# A minibinder for a Paniceae DUF6598 domain-containing protein

A tyrosine sits partway along a strand near the N-terminus of this DUF6598 domain-containing protein from Paniceae. The starting design, an 80-residue minibinder, gathers several side chains around it and pairs its own strands 1 and 5 with the target strand. Every structure and binding effect here is a computational prediction, not an experimental measurement.

Target sequence: MYGERCALDVKYMVLMNAVEARVEVKVLRLGAISGSVNMKLHAKTSGFDEVIRLFRGAAPEPGSRLKFAVAVERHNNLDLYIEAAPRDNPFVGKEKKTMSCSWRQFNFGSGYHGTDEVEAELGNFAKVSVKVIWRSYR

Starting binder: NNDIVLVQVKAKLLEEGVSDEDAERKNIVLVVAKDAPTVTLDLPMKFKSGKIADFDVDLDLAAAKDGKEKSVTVEGVAKN

Computed backbone of the complex, before any changes:
């Protein structure tokens, strides 16, 4: 056998009355703090019990976009959670550093089409724009 | 006249010490024919090491019409 053994875990759900949310997150500005900034993006929709992890890693360079797709039931909501924190492990040292991160949560009502856009400061770590583009496949 | 399938995938190497936190993840939205009984996915997954695994996954959509989340695990090999 050549290469490394790996596994793919697949979870799926058929949604009979849903639309697509195309989520774009753009870093507008990184703060003046020392070191790199890490970001987490999570989504939650009422049709799916588990939190949907969209992104976890170093914040992209300003101007770059992160793009994702999420299915959302019609006449329902998409909750987006965005967190920024220092690149350092928040649990480094003797104390938990939960107060050193900044986060925002947005709720978007699902649409047949159109675009929602919001800008937000994540403390002094980053300024971001969040765009949700709704698409119906009819 | 379409069904939408939300797919969440998580790929990880099966070597000792690799945590679930380090798995490669994708969210995929599929548009399929209404009442399609199956769909096949060809999923190339790239690991941080640079290695790539290609997964062919067959999803049973008829079984998922109960509105519940379904799961399947597929093994593969990651190569340079």
């Amino acid at each position: 056998m050549y290469g490394e053994r790996c596994a793919l875990d697949v979870k799926y759900m058929v949604l009979m009355n849903a639309v697509e949310a195309r989520v774009e997150v753009k870093v507008l500005r990184l703060g003046a703090i020392s070191g790199s900034v890490n970001m987490k993006l999570h989504a939650k929709t009422s049709g799916f019990d588990e939190v949907i992890r969209l992104f976890r890693g170093a914040a992209p360079e300003p101007g770059s976009r992160l793009k994702f797709a999420v299915a959302v039931e019609r006449h329902n909501n998409l909750d987006l959670y965005i967190e920024a924190a220092p690149r350092d492990n928040p649990f480094v040292g003797k104390e938990k550093k939960t107060m050193s991160c900044s986060w925002r949560q947005f709720n978007f009502g699902s649409g047949y089409h159109g675009t929602d856009e919001v800008e937000a400061e994540l403390g002094n770590f980053a300024k971001v724009s969040v765009k949700v583009i709704w698409r119906s496949y009819r | 006249n379409n069904d939408i399938v939300l797919v969440q995938v998580k790929a990880k190497l099966l070597e000792e010490g690799v945590s679930d936190e380090d798995a490669e993840r994708k969210n995929i939205v599929l548009v399929v024919a209404k009442d399609a009984p199956t769909v096949t996915l060809d999923l190339p997954m790239k690991f941080k090491s640079g290695k790539i695994a290609d997964f062919d996954v067959d999803l049973d959509l008829a079984a998922a019409k109960d509105g519940k989340e379904k799961s399947v695990t597929v093994e593969g090999v990651a190569k340079n």

Each step mutates the parent sequence, the best binder so far, and is compared with it. Mutations carry forward only where stated.

## The target's N-terminal strand and its flanks

Step 1. The E15R, D60E, V72A variant is predicted to bind about as strongly as the parent sequence. Binder loop residue R15 replaces a like-charge approach to target E4 with a salt bridge, and E60 keeps the backbone hydrogen bond to target Y12. On strand 5, A72 still pairs with target V10 but no longer packs against it, so a gain and a loss may cancel.

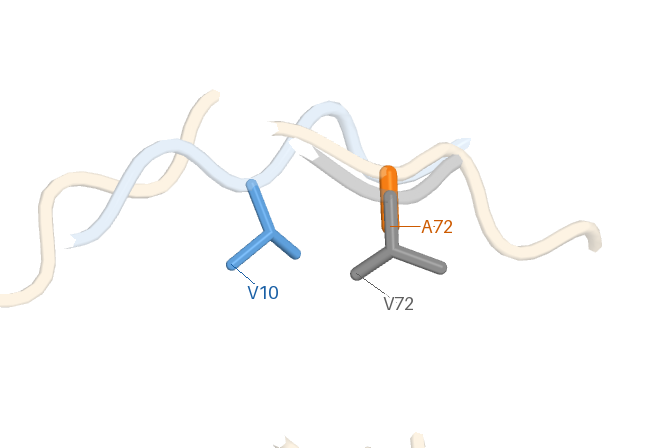
V72A beside target V10, with the old side chain in gray, the new one in orange and target residues in blue. The close-ups each come from a single predicted structure, whose polar contacts are dashed; the description keeps to bonds found in a majority of the models.

Step 2. With R25H and E69I, the binder's predicted hold on the target tightens. On strand 2, H25 still rests on target R53 without arginine's repelling positive charge. Loop residue I69 keeps the packing on target K11 and F48, adds D49 and removes an acid from beside E50. Relief of repulsion is a plausible cause, though neither mutation is isolated. Both enter the parent sequence.

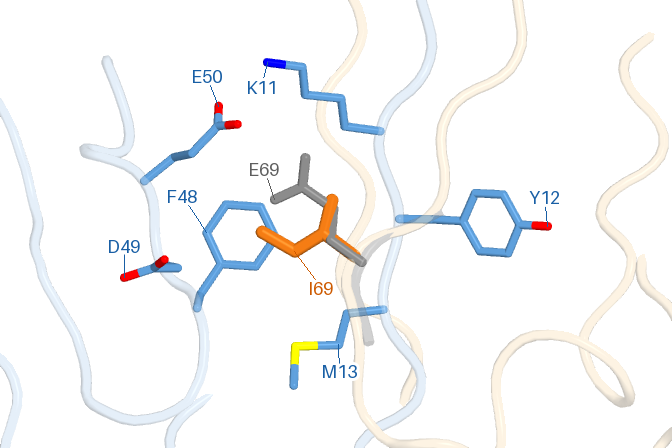
E69I among target K11, F48, D49 and E50.

Step 3. Here A23H, F55A and V57I are examined. Predicted binding is essentially unaffected. Binder loop position 23 only grazes target R53 either way. On strand 4, A55 gives up the ring's packing on target C6, A7 and L8, while I57 moves from V10 to L8. Binder L43 also reaches L8, perhaps compensating.

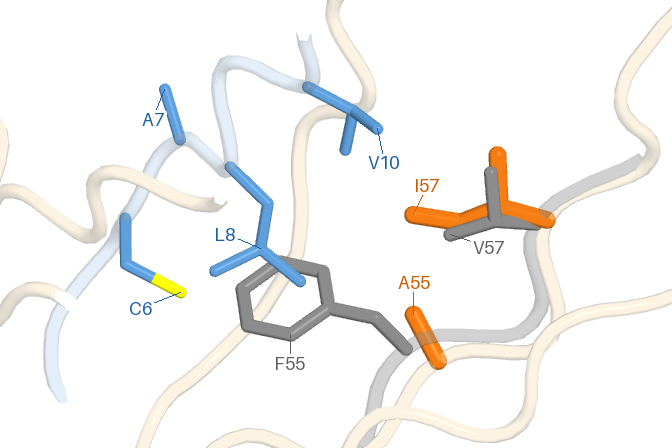
F55A and V57I with target C6, A7, L8 and V10.

Step 4. Once L13A, V29I and K68M are introduced, the modelled interaction weakens. On strand 1, A13 loses leucine's packing on target E4. On strand 2, I29 stays on target A69, V70 and A71 but trades E20 for Y137. Loop position 68 remains marginal. Either lost packing or extra bulk at 29 could be responsible.

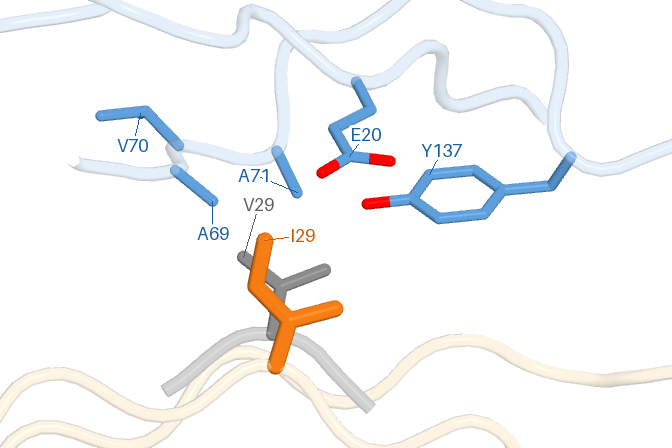
V29I with target E20, A69, V70, A71 and Y137.

Step 5. The H25L, V29I, F55Y variant is predicted to bind less strongly. Binder L25 largely lets go of target R53, Y55 makes no lasting target contact, and I29 keeps valine's partners. Since F55A was tolerated in step 3, lost packing at 55 is an incomplete explanation. V29I recurs from step 4, making it a suspect, though an unproven one.

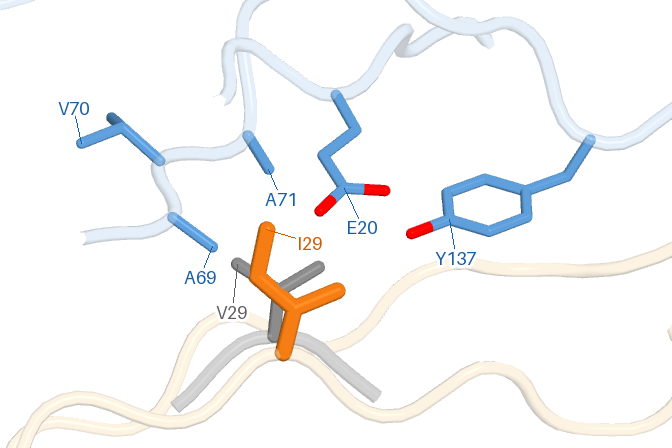
V29I against target A69, V70 and A71, with E20 and Y137.

Step 6. With L14E, A53V and K70L, the predicted hold loosens. On strand 1, E14 gains a salt bridge to target R5 but loses leucine's packing on C6 and A7. On strand 4, V53 now packs on target C6, while L70 on strand 5 keeps lysine's contacts with target Y12. An exposed ion pair may be poor payment for nonpolar cover.

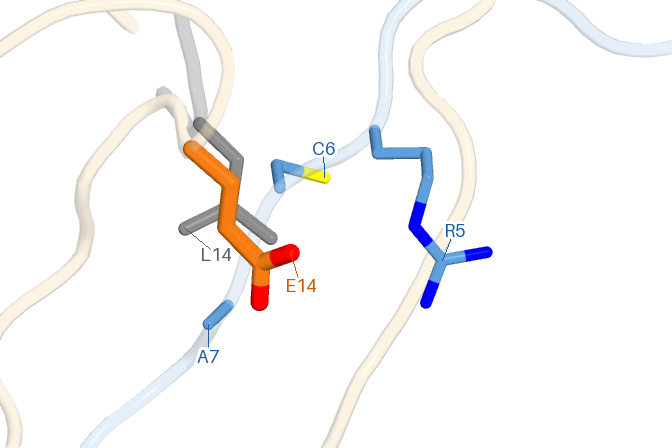
L14E beside target R5, C6 and A7.

Step 7. Here E75A and A78K are examined. Computed binding is about the same. Toward the end of binder strand 5, A75 gives up a salt bridge to target R5, and K78 loses the backbone pairing with E4. These contacts appear dispensable, or are offset by new packing of binder K12 on target A7 and binder E15 on target E4.

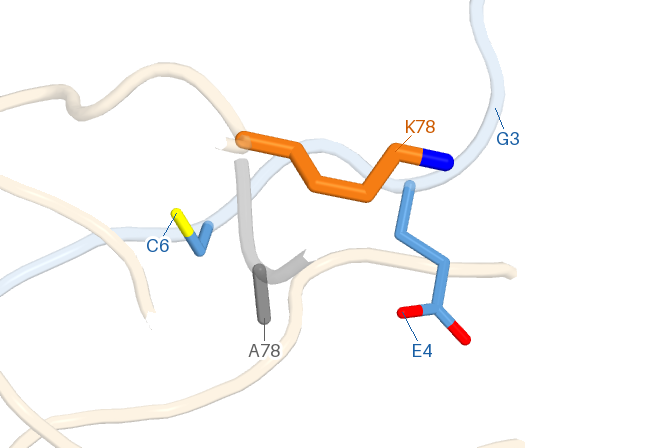
A78K near target G3, E4 and C6.

## Around target Y12, V14 and M16

Step 8. Once D3V and L6I are introduced, the predicted interaction persists largely unaltered. Binder loop residue V3 adds target M16 to its contact with V14. On strand 1, I6 keeps its backbone pairing and its packing on target F48 and A71, and adds packing on M13. Binder V5 and L61 lose target Y12, possibly offsetting these gains.

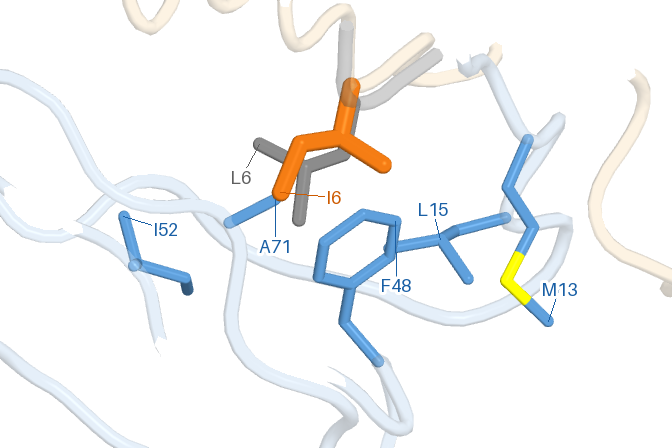
L6I among target M13, F48 and A71.

Step 9. The I4M, V31F variant is expected to bind about as strongly. On strand 1, the longer M4 extends beyond target A18 and V19 to E20, A71 and Y137. On strand 2, F31 adds target E20 to Y137. Binder V7 loses target Y12, and binder K12 its salt bridge to target D9. Broader packing brings no evident net benefit.

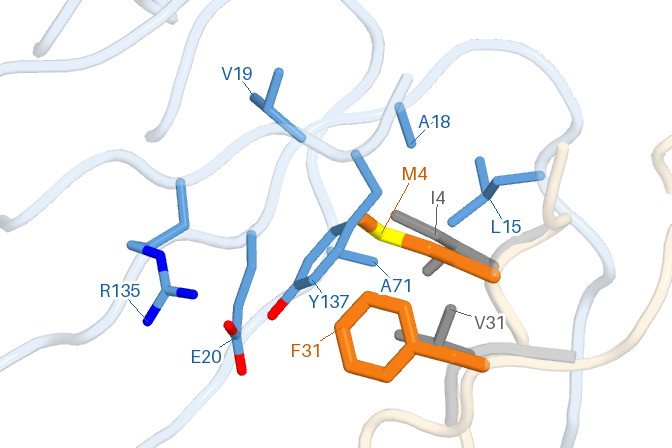
I4M and V31F with target A18, V19, E20, A71 and Y137.

Step 10. With K65R and K68A, the modelled hold is essentially unchanged. Binder loop residue R65 lies on target V14 and M16, where the parent's lysine makes no consistent contact. Position 68 only brushes target Y12 and M13 with either side chain. The added loop packing seems insufficient here.

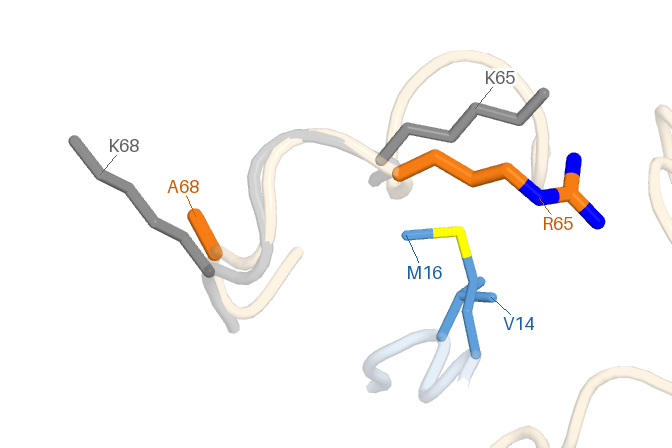
K65R and K68A with target V14 and M16.

Step 11. Here A64R and E75D are examined. Predicted binding hardly moves. Binder loop residue R64 keeps target V14 and exchanges Y12 for M16. The shorter D75 loses the salt bridge to target R5, which again looks expendable.

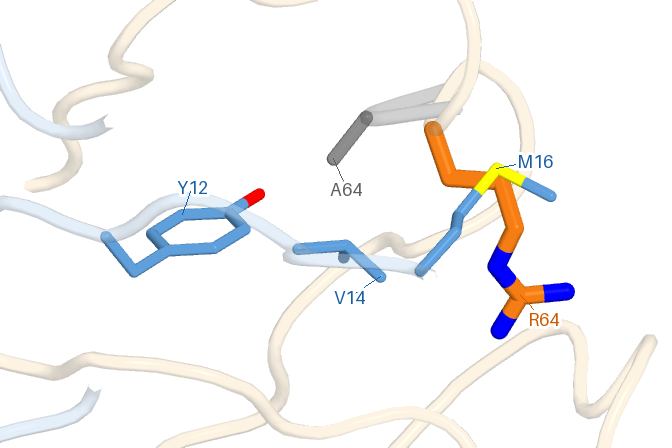
A64R with target Y12, V14 and M16.

Step 12. Once N2D, K65R and K70E are introduced, the predicted interaction strengthens greatly, and all three enter the parent sequence. Near the binder's N-terminus, D2 skims target R138 instead of Y137. R65 packs on target V14, and E70 retains lysine's backbone pairing and packing with target Y12.

These local changes explain little, but binder strand 1 also slides by two residues. Binder L6 replaces I4 as the backbone partner of target L15, I4 moves onto target Y137, and V5 onto V14 and M16. The new register plausibly underlies the gain. No mutation can be singled out, although K65R gave no such gain in step 10.

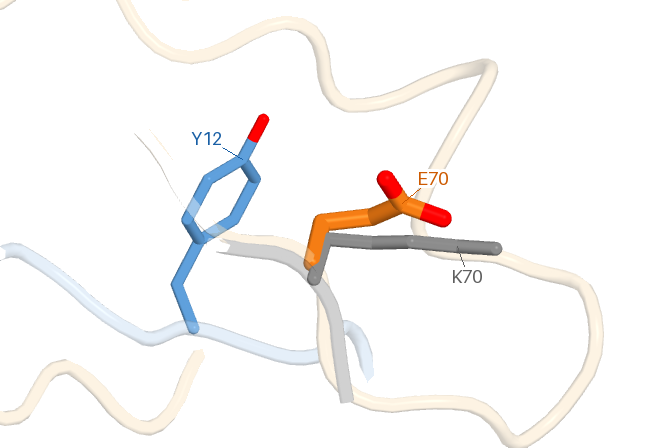
K70E beside target Y12.

## The edges near target G3, R53 and Y137

Step 13. The V31A, V77E, K79N variant is predicted to bind about as strongly as the new parent sequence. Binder A31 still packs on target Y137. On strand 5, E77 loses valine's packing on target G3, and N79 in the tail only brushes Y2 and G3. This edge appears tolerant.

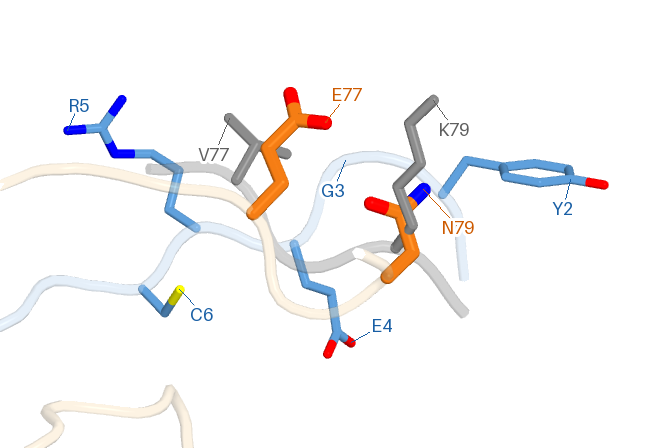
V77E and K79N near target Y2, G3, E4 and C6.

Step 14. With V31A, M45A and V77E, the computed hold stays much the same. Binder A31 keeps target Y137, and E77 sits loosely near G3. On strand 3, A45 loses target L8, which several other nonpolar binder residues cover in the parent, perhaps making methionine redundant.

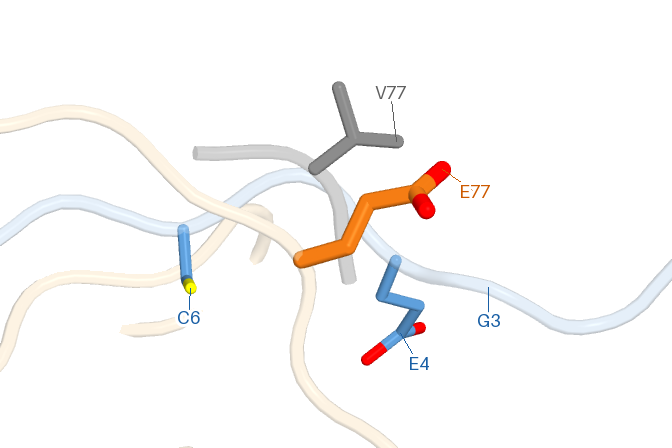
V77E near target G3, E4 and C6, with the old binder laid onto the new pose.

Step 15. Here M45A and V77E are examined. Predicted binding is again about level. Binder A45 scarcely reaches target L8, and E77 stops packing on G3. Binder D2 and R65 gain packing on target R138 and M16 respectively, which may compensate.

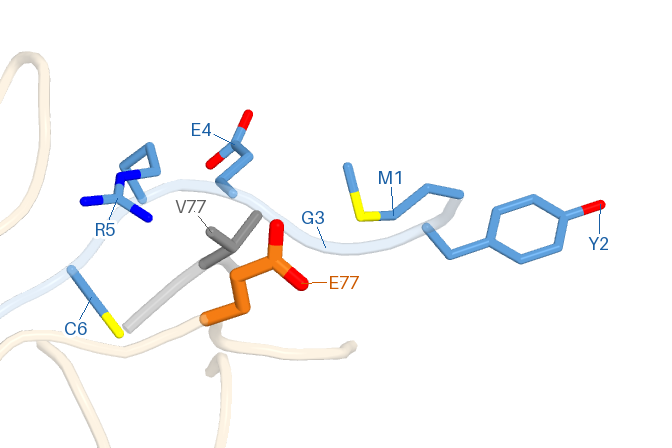
V77E near target Y2, G3, E4 and C6.

Step 16. Once V77E and K79N are introduced, the modelled interaction remains much as it was. Binder E77 again leaves target G3, and N79 only grazes M1. A new salt bridge from binder D2 to target R138 yields no clear net gain.

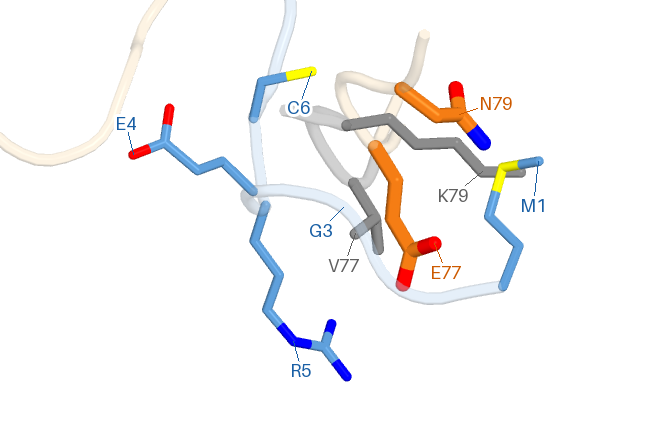
V77E and K79N near target M1, G3 and E4.

Step 17. The E16K, E24D, P37K variant is expected to bind about as strongly. All three lie in binder loops. K16 removes a like-charge approach to target E4 without forming a salt bridge, D24 loses a faint touch on R53, and position 37 stays out of contact. Unlike step 2, removing a repulsion brings no apparent benefit.

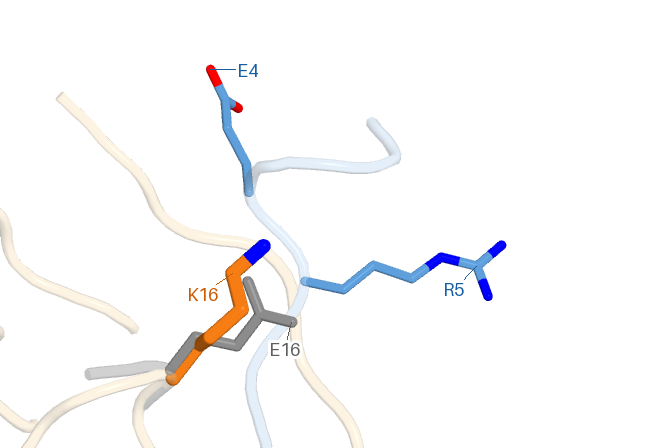
E16K near target E4 and R5.

Step 18. With V31A and V77E, the predicted hold loosens sharply. Binder A31 loses target Y137, while E77 packs on G3 and hydrogen-bonds to its backbone. Strand 1 slips back, with binder I4 replacing L6 opposite target L15, which supports the importance of register. Both mutations were tolerated together in steps 13 and 14, so neither simply explains the drop; the register may be delicately balanced.

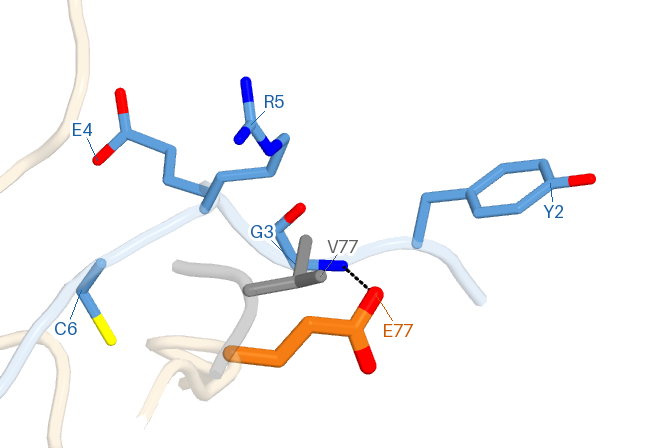
V77E beside target G3 and E4.

Step 19. Here E24D and V77E are examined. Computed binding is essentially unaffected. Binder D24 loses its slight contact with target R53, while E77 packs on G3 as valine does. Both positions appear peripheral.

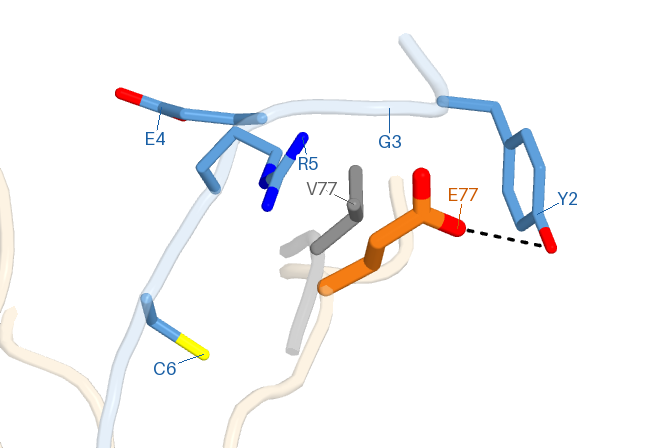
V77E with target G3, E4 and R5.

## What the target wants

The best design comes from step 12. It carries N2D, R25H, K65R, E69I and K70E, and is predicted to bind far better than the start, with a confidently modelled interface.

Final binder: NDDIVLVQVKAKLLEEGVSDEDAEHKNIVLVVAKDAPTVTLDLPMKFKSGKIADFDVDLDLAAARDGKIESVTVEGVAKN

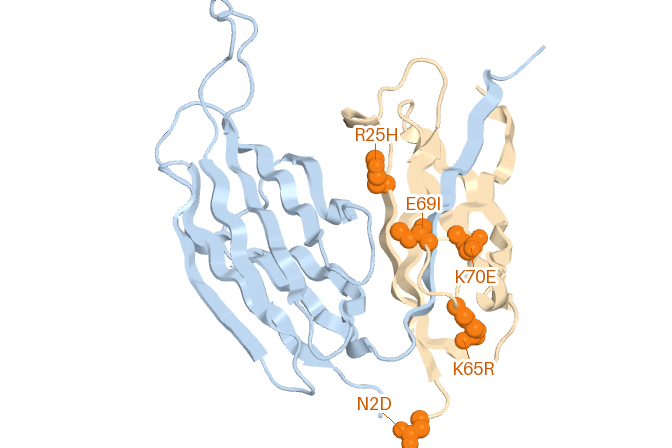
The final complex, with the target in pale blue, the binder in pale orange and side chains that differ from the start as orange spheres.

The predictions favor backbone pairing by binder strands 1 and 5 along the target's N-terminal strand, with binder L6 opposite target L15 and binder L14 opposite target A7. Nonpolar side chains cover that strand: binder L13, L43 and F55 on target L8, binder V57 and V72 on target V10, and binder V7, L59 and L61 on target Y12.

On the flanks, they favor uncharged residues at binder 25 and 69, with histidine by target R53 and isoleucine by target F48 and E50. Binder acids E21 and D22 complement target R56. D2, R65 and E70 are favored as a set, while binder 24, 45, 77 and 79 usually tolerate the substitutions tried.

Extra bulk at binder 29 and an acid at 14 are best avoided, though both were tested only alongside other mutations. Above all, the predictions disfavor combinations that let strand 1 slip back to its starting register.